# Antibody variants against a trypanosomatid prefoldin subunit

Target, a prefoldin subunit from Trypanosomatidae: MQQVHPDIKKLNDLLRPILKELQEIGDKKGKLIEARRQLGGQKNENELVRDELNKLEPDATVYKLIGPALVPQDQSDAKTIIGNRLDYISGEIKRSDTSIAELDRKEVELQKKAQDLYRKMQERQAQLIQQQQQQQEH

Starting antibody Fv, with heavy (HC) and light (LC) chains each numbered sequentially: VH: EVQLVQSGAEVKKPGSSVKVSCKASGYTFTDYIIHWVRQAPGQGLEWIGEIDPDDGETKYNQKFKDRATLTVDKSTSTAYMELSSLRSEDTAVYYCARSGRLVHEAAFAVWGQGTLVTVSS VL: DIQMTQSPSSVSASVGDRVTITCKASQSVLFLLAWYQQKPGKSPKLLIYKMSSLQSGVPSRFSDSGSGTDFTLTISSLQPEDFATYFCQQLFLLPYTFGGGTKVEIK

Computed backbone of the complex, before any changes:
Amino acid sequence: MQQVHPDIKKLNDLLRPILKELQEIGDKKGKLIEARRQLGGQKNENELVRDELNKLEPDATVYKLIGPALVPQDQSDAKTIIGNRLDYISGEIKRSDTSIAELDRKEVELQKKAQDLYRKMQERQAQLIQQQQQQQEH
Amino acid sequence: EVQLVQSGAEVKKPGSSVKVSCKASGYTFTDYIIHWVRQAPGQGLEWIGEIDPDDGETKYNQKFKDRATLTVDKSTSTAYMELSSLRSEDTAVYYCARSGRLVHEAAFAVWGQGTLVTVSS
Amino acid sequence: DIQMTQSPSSVSASVGDRVTITCKASQSVLFLLAWYQQKPGKSPKLLIYKMSSLQSGVPSRFSDSGSGTDFTLTISSLQPEDFATYFCQQLFLLPYTFGGGTKVEIK
């Protein structure tokens, strides 16, 4: 029967939930970062459209592709649609950045706790090995 | 003595499945975690997943989650890895390995001898 | 996934040489790094895991250093039985990833 010293078991029991939470944070961050990247691409695409719409002569006709057909669209309406879309995308990016920042802060805090517990565990194991060696020297 | 003994080499066709066994002896099977790792010829090591023999709980590398299935049979102290929808790039030596449950015992201290799985038409 | 980058990919050395192998993680893995030795046709063998108190049978010429992202395995005086491929592995976050390996050859 292998015996685990109570001090080592206590430290391990403190580490286990921290490591589980760090895994969950890593998984959540990965998903948010990928979603953020996709939103960034959408924003860039819509900014290009907005910039081209703003360059048009006032009498130029804008067409929207609906299936195989080109449908005339009012310039003012097209600019409004793009503006609203950019506002929505920017809001989603801001929420994602806020969530990532919160997860980053929590991750740093938990990593510091884990590192301290690992250090204590290494020190206690070294002490226990030394105590066993001193007892055998009798 | 602690041993992990794996089943023999297999030759499989693309699209089929393989199930590799890993029989443990010399210790209490349910006290330790079983991991599966593969190594393509001349390549590095790739972790597939782990199973806790006590409750059957599994964790998978996302790369394999849809194709790999890890199971255990407590009565025979045997772990199994099944990989489905095989492709030629699945040709590798498949290892089982054992780790402890505690953070200071998490490294893979005991390994099976490996099972070569060859996928060819 | 945490990427583990080993260097060099190979090294030619003579018996008695000091050999240094590095392993770099794409993010901190704290102290949770293991080193394995693998000889041709054999399973990997655990050499060092700093958190482990029971690394019996590993010669004292093997040592590791580092934490966080940068880790080093040192063989202080290379012996004939040390010619093998060496892998690092992080044990911090799933999936547990390995370095690409470093082959140590006789020159």

Every structure and every effect on binding here is a computational prediction, not a measurement.

## 1. LC L30W and LC M51F

Problem: Would swapping the starting design, our first reference, for a candidate with LC L30W and LC M51F improve predicted binding?

Solution: No, it is a setback. In the reference, LC L30 rests against target Y118, and LC M51 against target Y118 and Q122. The candidate cannot be placed reliably. Two added rings may crowd the target tyrosine, but neither edit can be blamed alone.

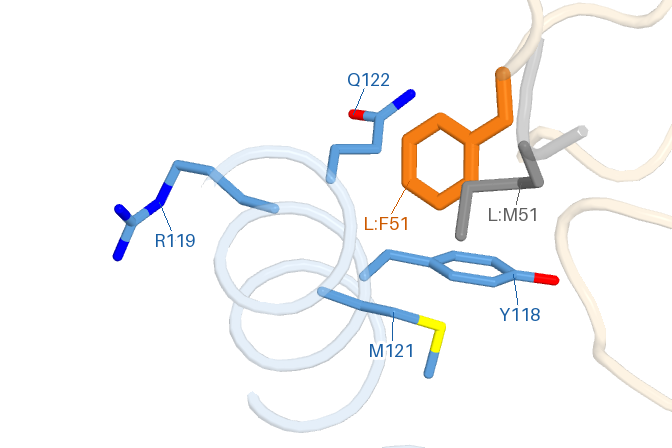
LC M51F near target Y118, M121 and Q122, with the old side chain gray, the new one orange and target residues blue. Here and below, any dashes link polar atoms that lie close in one sampled model; the text goes by what most predictions agree on, which may be fewer bonds.

## 2. LC M51H and LC L94Y

Problem: Do LC M51H and LC L94Y improve binding, or are they a liability?

Solution: Neither; the pair is predicted to be neutral, and the reference stays. The more polar LC H51 gives up methionine's contacts with target Y118 and Q122. LC Y94 keeps leucine's packing and backbone hydrogen bond with target Q23. The contacts do not explain why the loss costs nothing overall.

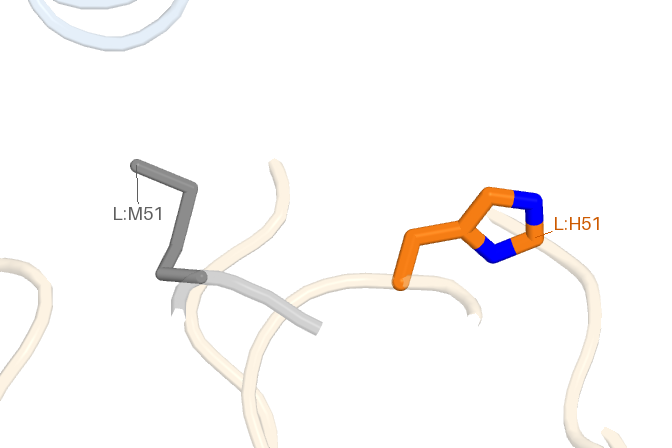
LC M51H, with the old binder laid onto the new pose and no target residue close enough to draw.

## 3. LC F31W

Problem: Could you tell me whether LC F31W makes this a weaker binder?

Solution: Yes, it is predicted to be weaker. LC F31, in CDR-L1, lies against Q115 and Y118 on a target helix, while the tryptophan candidate has no dependable pose. Both side chains are aromatic, so the larger ring system may be the difficulty.

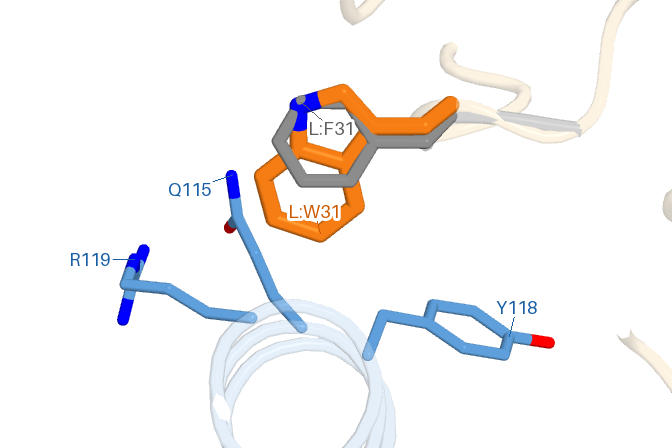
LC F31W laid onto the reference pose, beside target Q115, Y118 and R119.

## 4. HC V103W

Problem: Would trading the reference for the HC V103W candidate improve our hit?

Solution: No, the prediction is a setback. HC V103, in CDR-H3, makes a backbone hydrogen bond with target N12 and touches target L15 and Y118. With tryptophan, the binding arrangement becomes uncertain. A space that suits a small branched side chain plausibly cannot hold a rigid double ring.

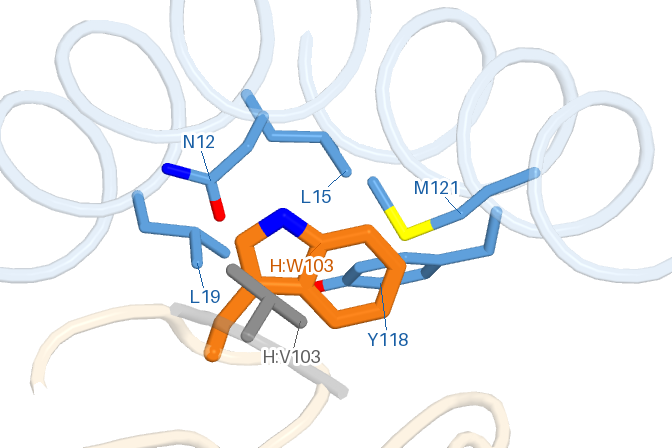
HC V103W laid onto the reference pose, among target N12, L15, L19, Y118 and M121.

## 5. HC L102I and LC F31R

Problem: Are HC L102I and LC F31R a help to binding, or a liability?

Solution: They are a predicted liability. HC L102 sits against target V4 and N12, and LC F31 against target Q115 and Y118; no convincing complex emerges after the edits. One moves a branch closer to the backbone, and the other replaces an aromatic face with a flexible, charged chain. Either could disturb packing.

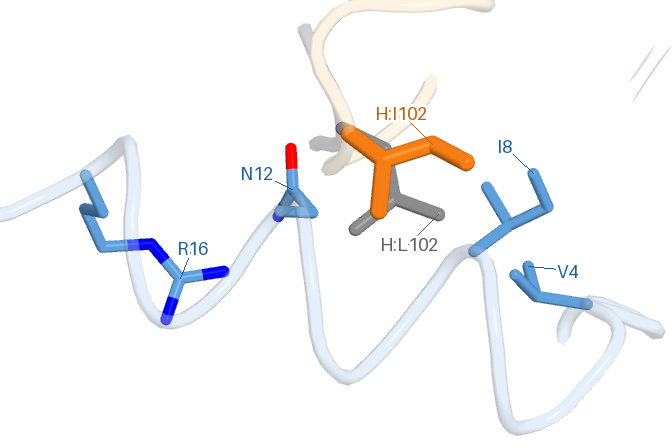
HC L102I with target V4, I8, N12 and R16.

## 6. LC S53R

Problem: Might LC S53R weaken the hold on the target?

Solution: Yes, the computed binding is weaker. LC S53, in CDR-L2, has no consistent target contact in the reference, and the arginine candidate's placement is unresolved. The contacts therefore offer no explanation, though added length or charge may be unwelcome here.

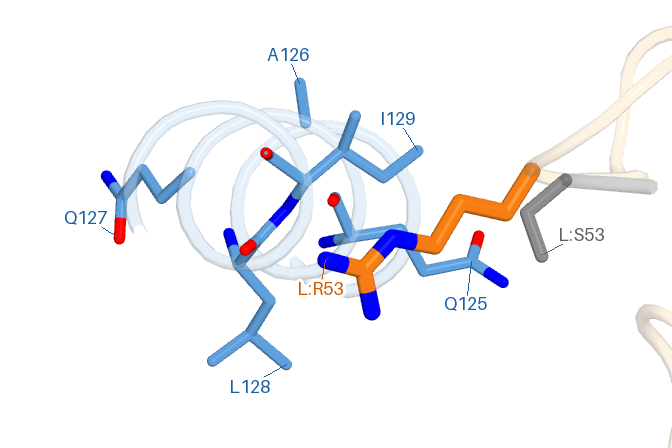
LC S53R laid onto the reference pose, near target Q125 through I129.

## 7. HC H104Q

Problem: Would the HC H104Q candidate be an improvement on the reference?

Solution: No, it is modelled as a step back. HC H104, in CDR-H3, leans on target M121 and Q125. Glutamine yields no trustworthy pose; its flexible, polar amide may be a poorer partner than the histidine ring for the target's nonpolar methionine.

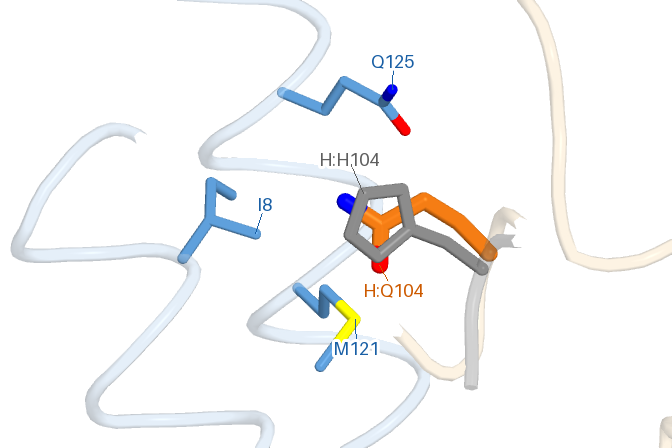
HC H104Q with target I8, M121 and Q125.

## 8. HC H104I

Problem: Does HC H104I improve binding, or is it a liability?

Solution: It improves predicted binding, and this candidate becomes the reference. HC I104 keeps the contact with target M121 and drops the one with Q125. Elsewhere, HC L102 reaches target K9, HC V103 reaches target L19, and LC L30 reaches target Q111. LC L93 leaves target L22, and LC L94 loses its packing and hydrogen bond with target Q23. Set beside glutamine, the result suggests that target M121 prefers a hydrophobic neighbor.

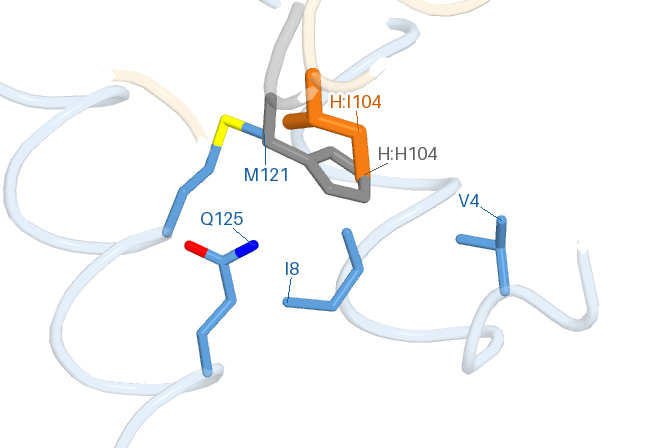
HC H104I with target V4, I8, M121 and Q125.

## 9. LC L54Y

Problem: With HC I104 now in place, does LC L54Y make a weaker binder?

Solution: Yes, a far weaker one by prediction. LC L54, in CDR-L2, makes a hydrophobic contact with target I129, whereas the tyrosine candidate cannot be positioned with confidence. A broad ring with a polar tip may fit that isoleucine less well than leucine does.

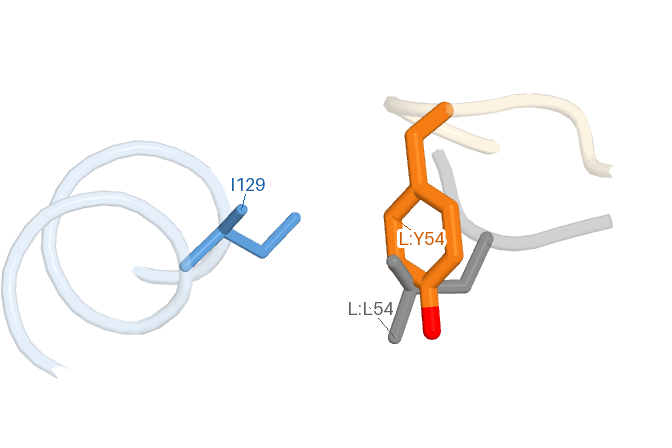
LC L54Y beside target I129.

## 10. LC S53Y

Problem: Would replacing the reference with the LC S53Y candidate improve our hit?

Solution: No, a setback is expected. LC S53 only grazes target Q125 and I129. Tyrosine settles against Q125, but HC L102 loses target K9, and LC F92 loses a backbone hydrogen bond with target Q23. As arginine also fares poorly, this position probably needs to stay small.

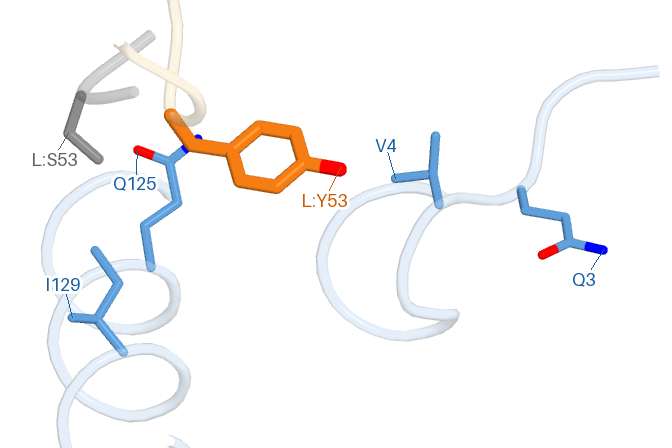
LC S53Y with target Q3, V4, Q125 and I129.

## 11. HC L102H

Problem: Is HC L102H an asset for binding, or a liability?

Solution: It is a large predicted liability. HC L102 nestles against target V4, K9 and N12, where the target's opening loop leads into a helix. Histidine leaves the pose in doubt. Its flat, polar ring probably cannot reproduce leucine's fit against valine and the carbon portions of the other side chains.

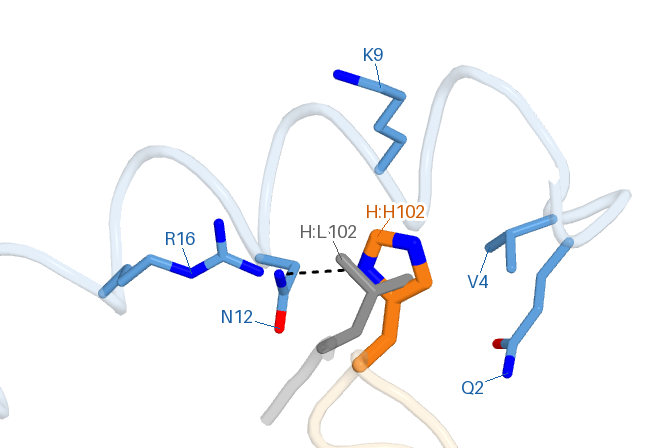
HC L102H with target Q2, V4, K9, N12 and R16.

## 12. HC V103I and LC L93K

Problem: Could you say whether HC V103I and LC L93K together weaken the binder?

Solution: Not weaker; predicted to be far stronger, in fact, and both edits join the reference. HC I103 retains valine's hydrogen bond with target N12 and packing against N12 and L19, while adding target L15 and R16. In CDR-L3, LC K93 exchanges leucine's contact with target Q23 for a salt bridge to target D27. HC I104 also gains target I8 and Q125, plus a backbone hydrogen bond with N12. Fuller packing and charge pairing may both contribute, but neither edit is tested alone.

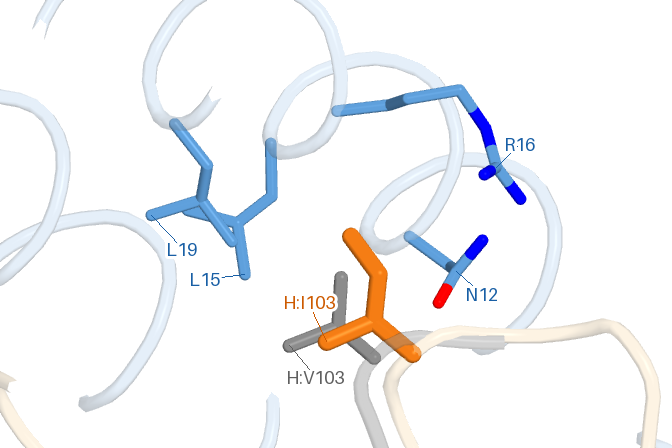
HC V103I with target N12, L15, R16 and L19.

## 13. HC L102K and LC K50L

Problem: Would a candidate with HC L102K and LC K50L outdo the new reference?

Solution: No, it is a major predicted setback. In the reference, HC L102 touches target V4 and N12, and LC K50 has a backbone hydrogen bond with target Y118. The edited complex is too uncertain to read. HC K102 might be repelled by nearby target K9 and R16, though the LC edit could also be responsible.

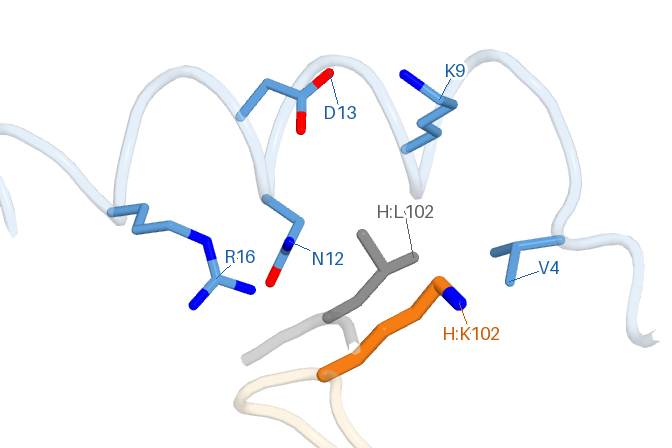
HC L102K with target V4, K9, N12, D13 and R16.

## 14. LC L32F and LC F92Y

Problem: Do LC L32F and LC F92Y help binding, or hinder it?

Solution: They hinder modelled binding. LC F32 still meets target L19. LC Y92 keeps the packing and backbone hydrogen bond with target Q23 but loses target L22. HC I104 also loses its hydrogen bond with target N12, and LC F31 loses target L15. The added bulk of either edit may shift the binder along this helix.

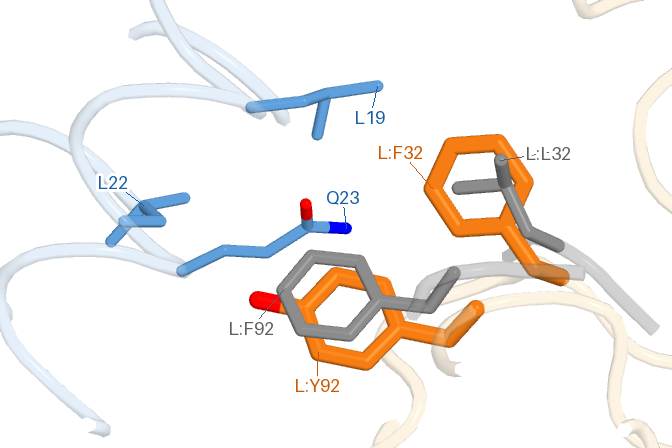
LC F92Y and LC L32F with target L19, L22 and Q23.

## 15. HC Y32N

Problem: Does HC Y32N leave us with a weaker binder?

Solution: Not weaker, just about equivalent in the prediction, so the reference stays. HC Y32, in CDR-H1, rests on target Q2, while the smaller asparagine merely brushes target M1. Contact with this tip of the target chain seems to contribute little.

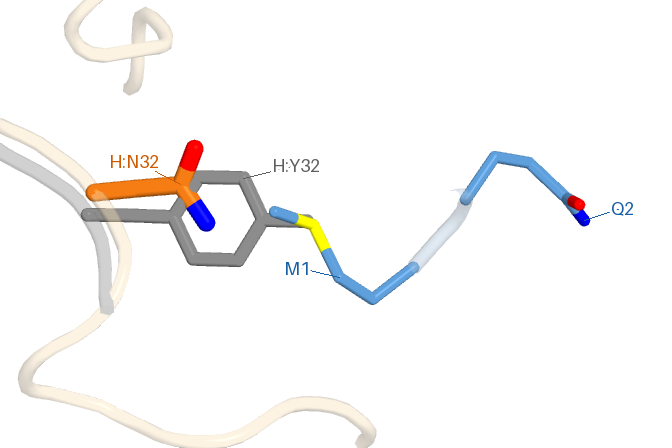
HC Y32N beside target M1 and Q2.

## 16. LC F31Q and LC M51A

Problem: Would swapping the reference for a candidate with LC F31Q and LC M51A improve our hit?

Solution: No, it is a computed setback. LC F31 spans target L15, A114 and Y118; glutamine keeps only Y118. LC M51 touches target Y118 and M121 and has a backbone hydrogen bond with Q125; alanine has only a backbone hydrogen bond with target Q122. HC I103, LC L30 and LC L32 gain target Y118, but HC I103 loses its packing against target N12, and HC I104 loses target I8 and its bond with N12. Removing hydrophobic surface at either position may reseat the binder less favorably.

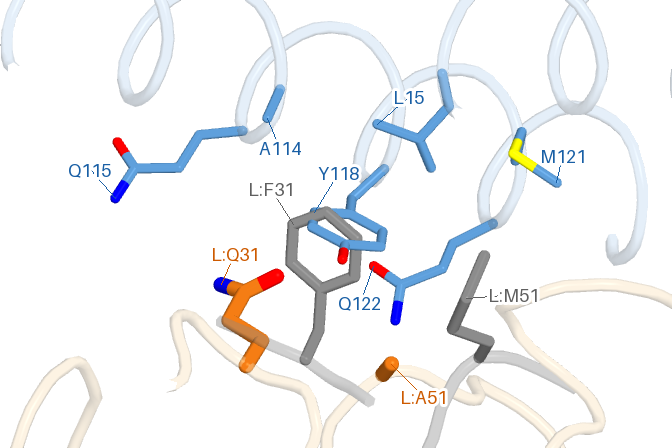
LC F31Q and LC M51A with target L15, A114, Q115, Y118, M121 and Q122.

## What does this target want from a binder?

The best design carries HC V103I, HC H104I and LC L93K. Its predicted binding is far better than the starting design's, and its interface is modelled with moderate confidence.

Its sequence: VH: EVQLVQSGAEVKKPGSSVKVSCKASGYTFTDYIIHWVRQAPGQGLEWIGEIDPDDGETKYNQKFKDRATLTVDKSTSTAYMELSSLRSEDTAVYYCARSGRLIIEAAFAVWGQGTLVTVSS VL: DIQMTQSPSSVSASVGDRVTITCKASQSVLFLLAWYQQKPGKSPKLLIYKMSSLQSGVPSRFSDSGSGTDFTLTISSLQPEDFATYFCQQLFKLPYTFGGGTKVEIK

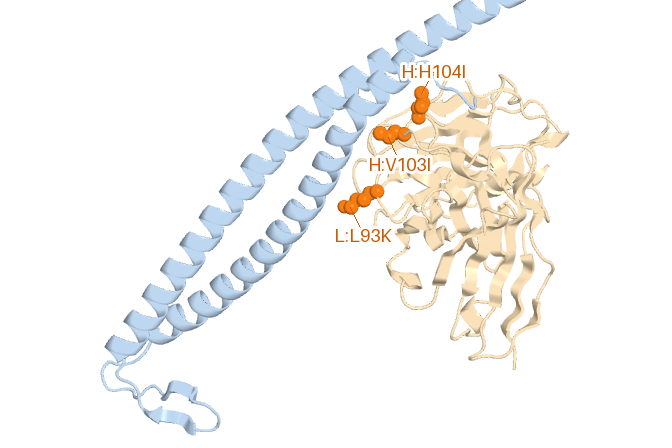
The whole final complex, with the target pale blue, the binder pale orange and side chains that differ from the start as orange spheres.

The predictions favor branched hydrophobic side chains in CDR-H3: HC L102 against target V4 and N12, HC I103 against target L15, R16 and L19, and HC I104 against target I8 and M121. Both isoleucines also form backbone hydrogen bonds with target N12.

They also favor keeping LC F31 against target L15, A114 and Y118, LC L54 against target I129, and a small LC S53 beside target Q125. Paired edits give less direct support to LC L32 and LC F92 along target L19 to Q23, and to a positive LC K93 opposite target D27. HC Y32 appears replaceable, as do LC M51 and LC L94 in one combination.

The predictions argue against tryptophan at HC 103 or LC 31, arginine or tyrosine at LC 53, tyrosine at LC 54, and polar replacements at HC 102 or HC 104.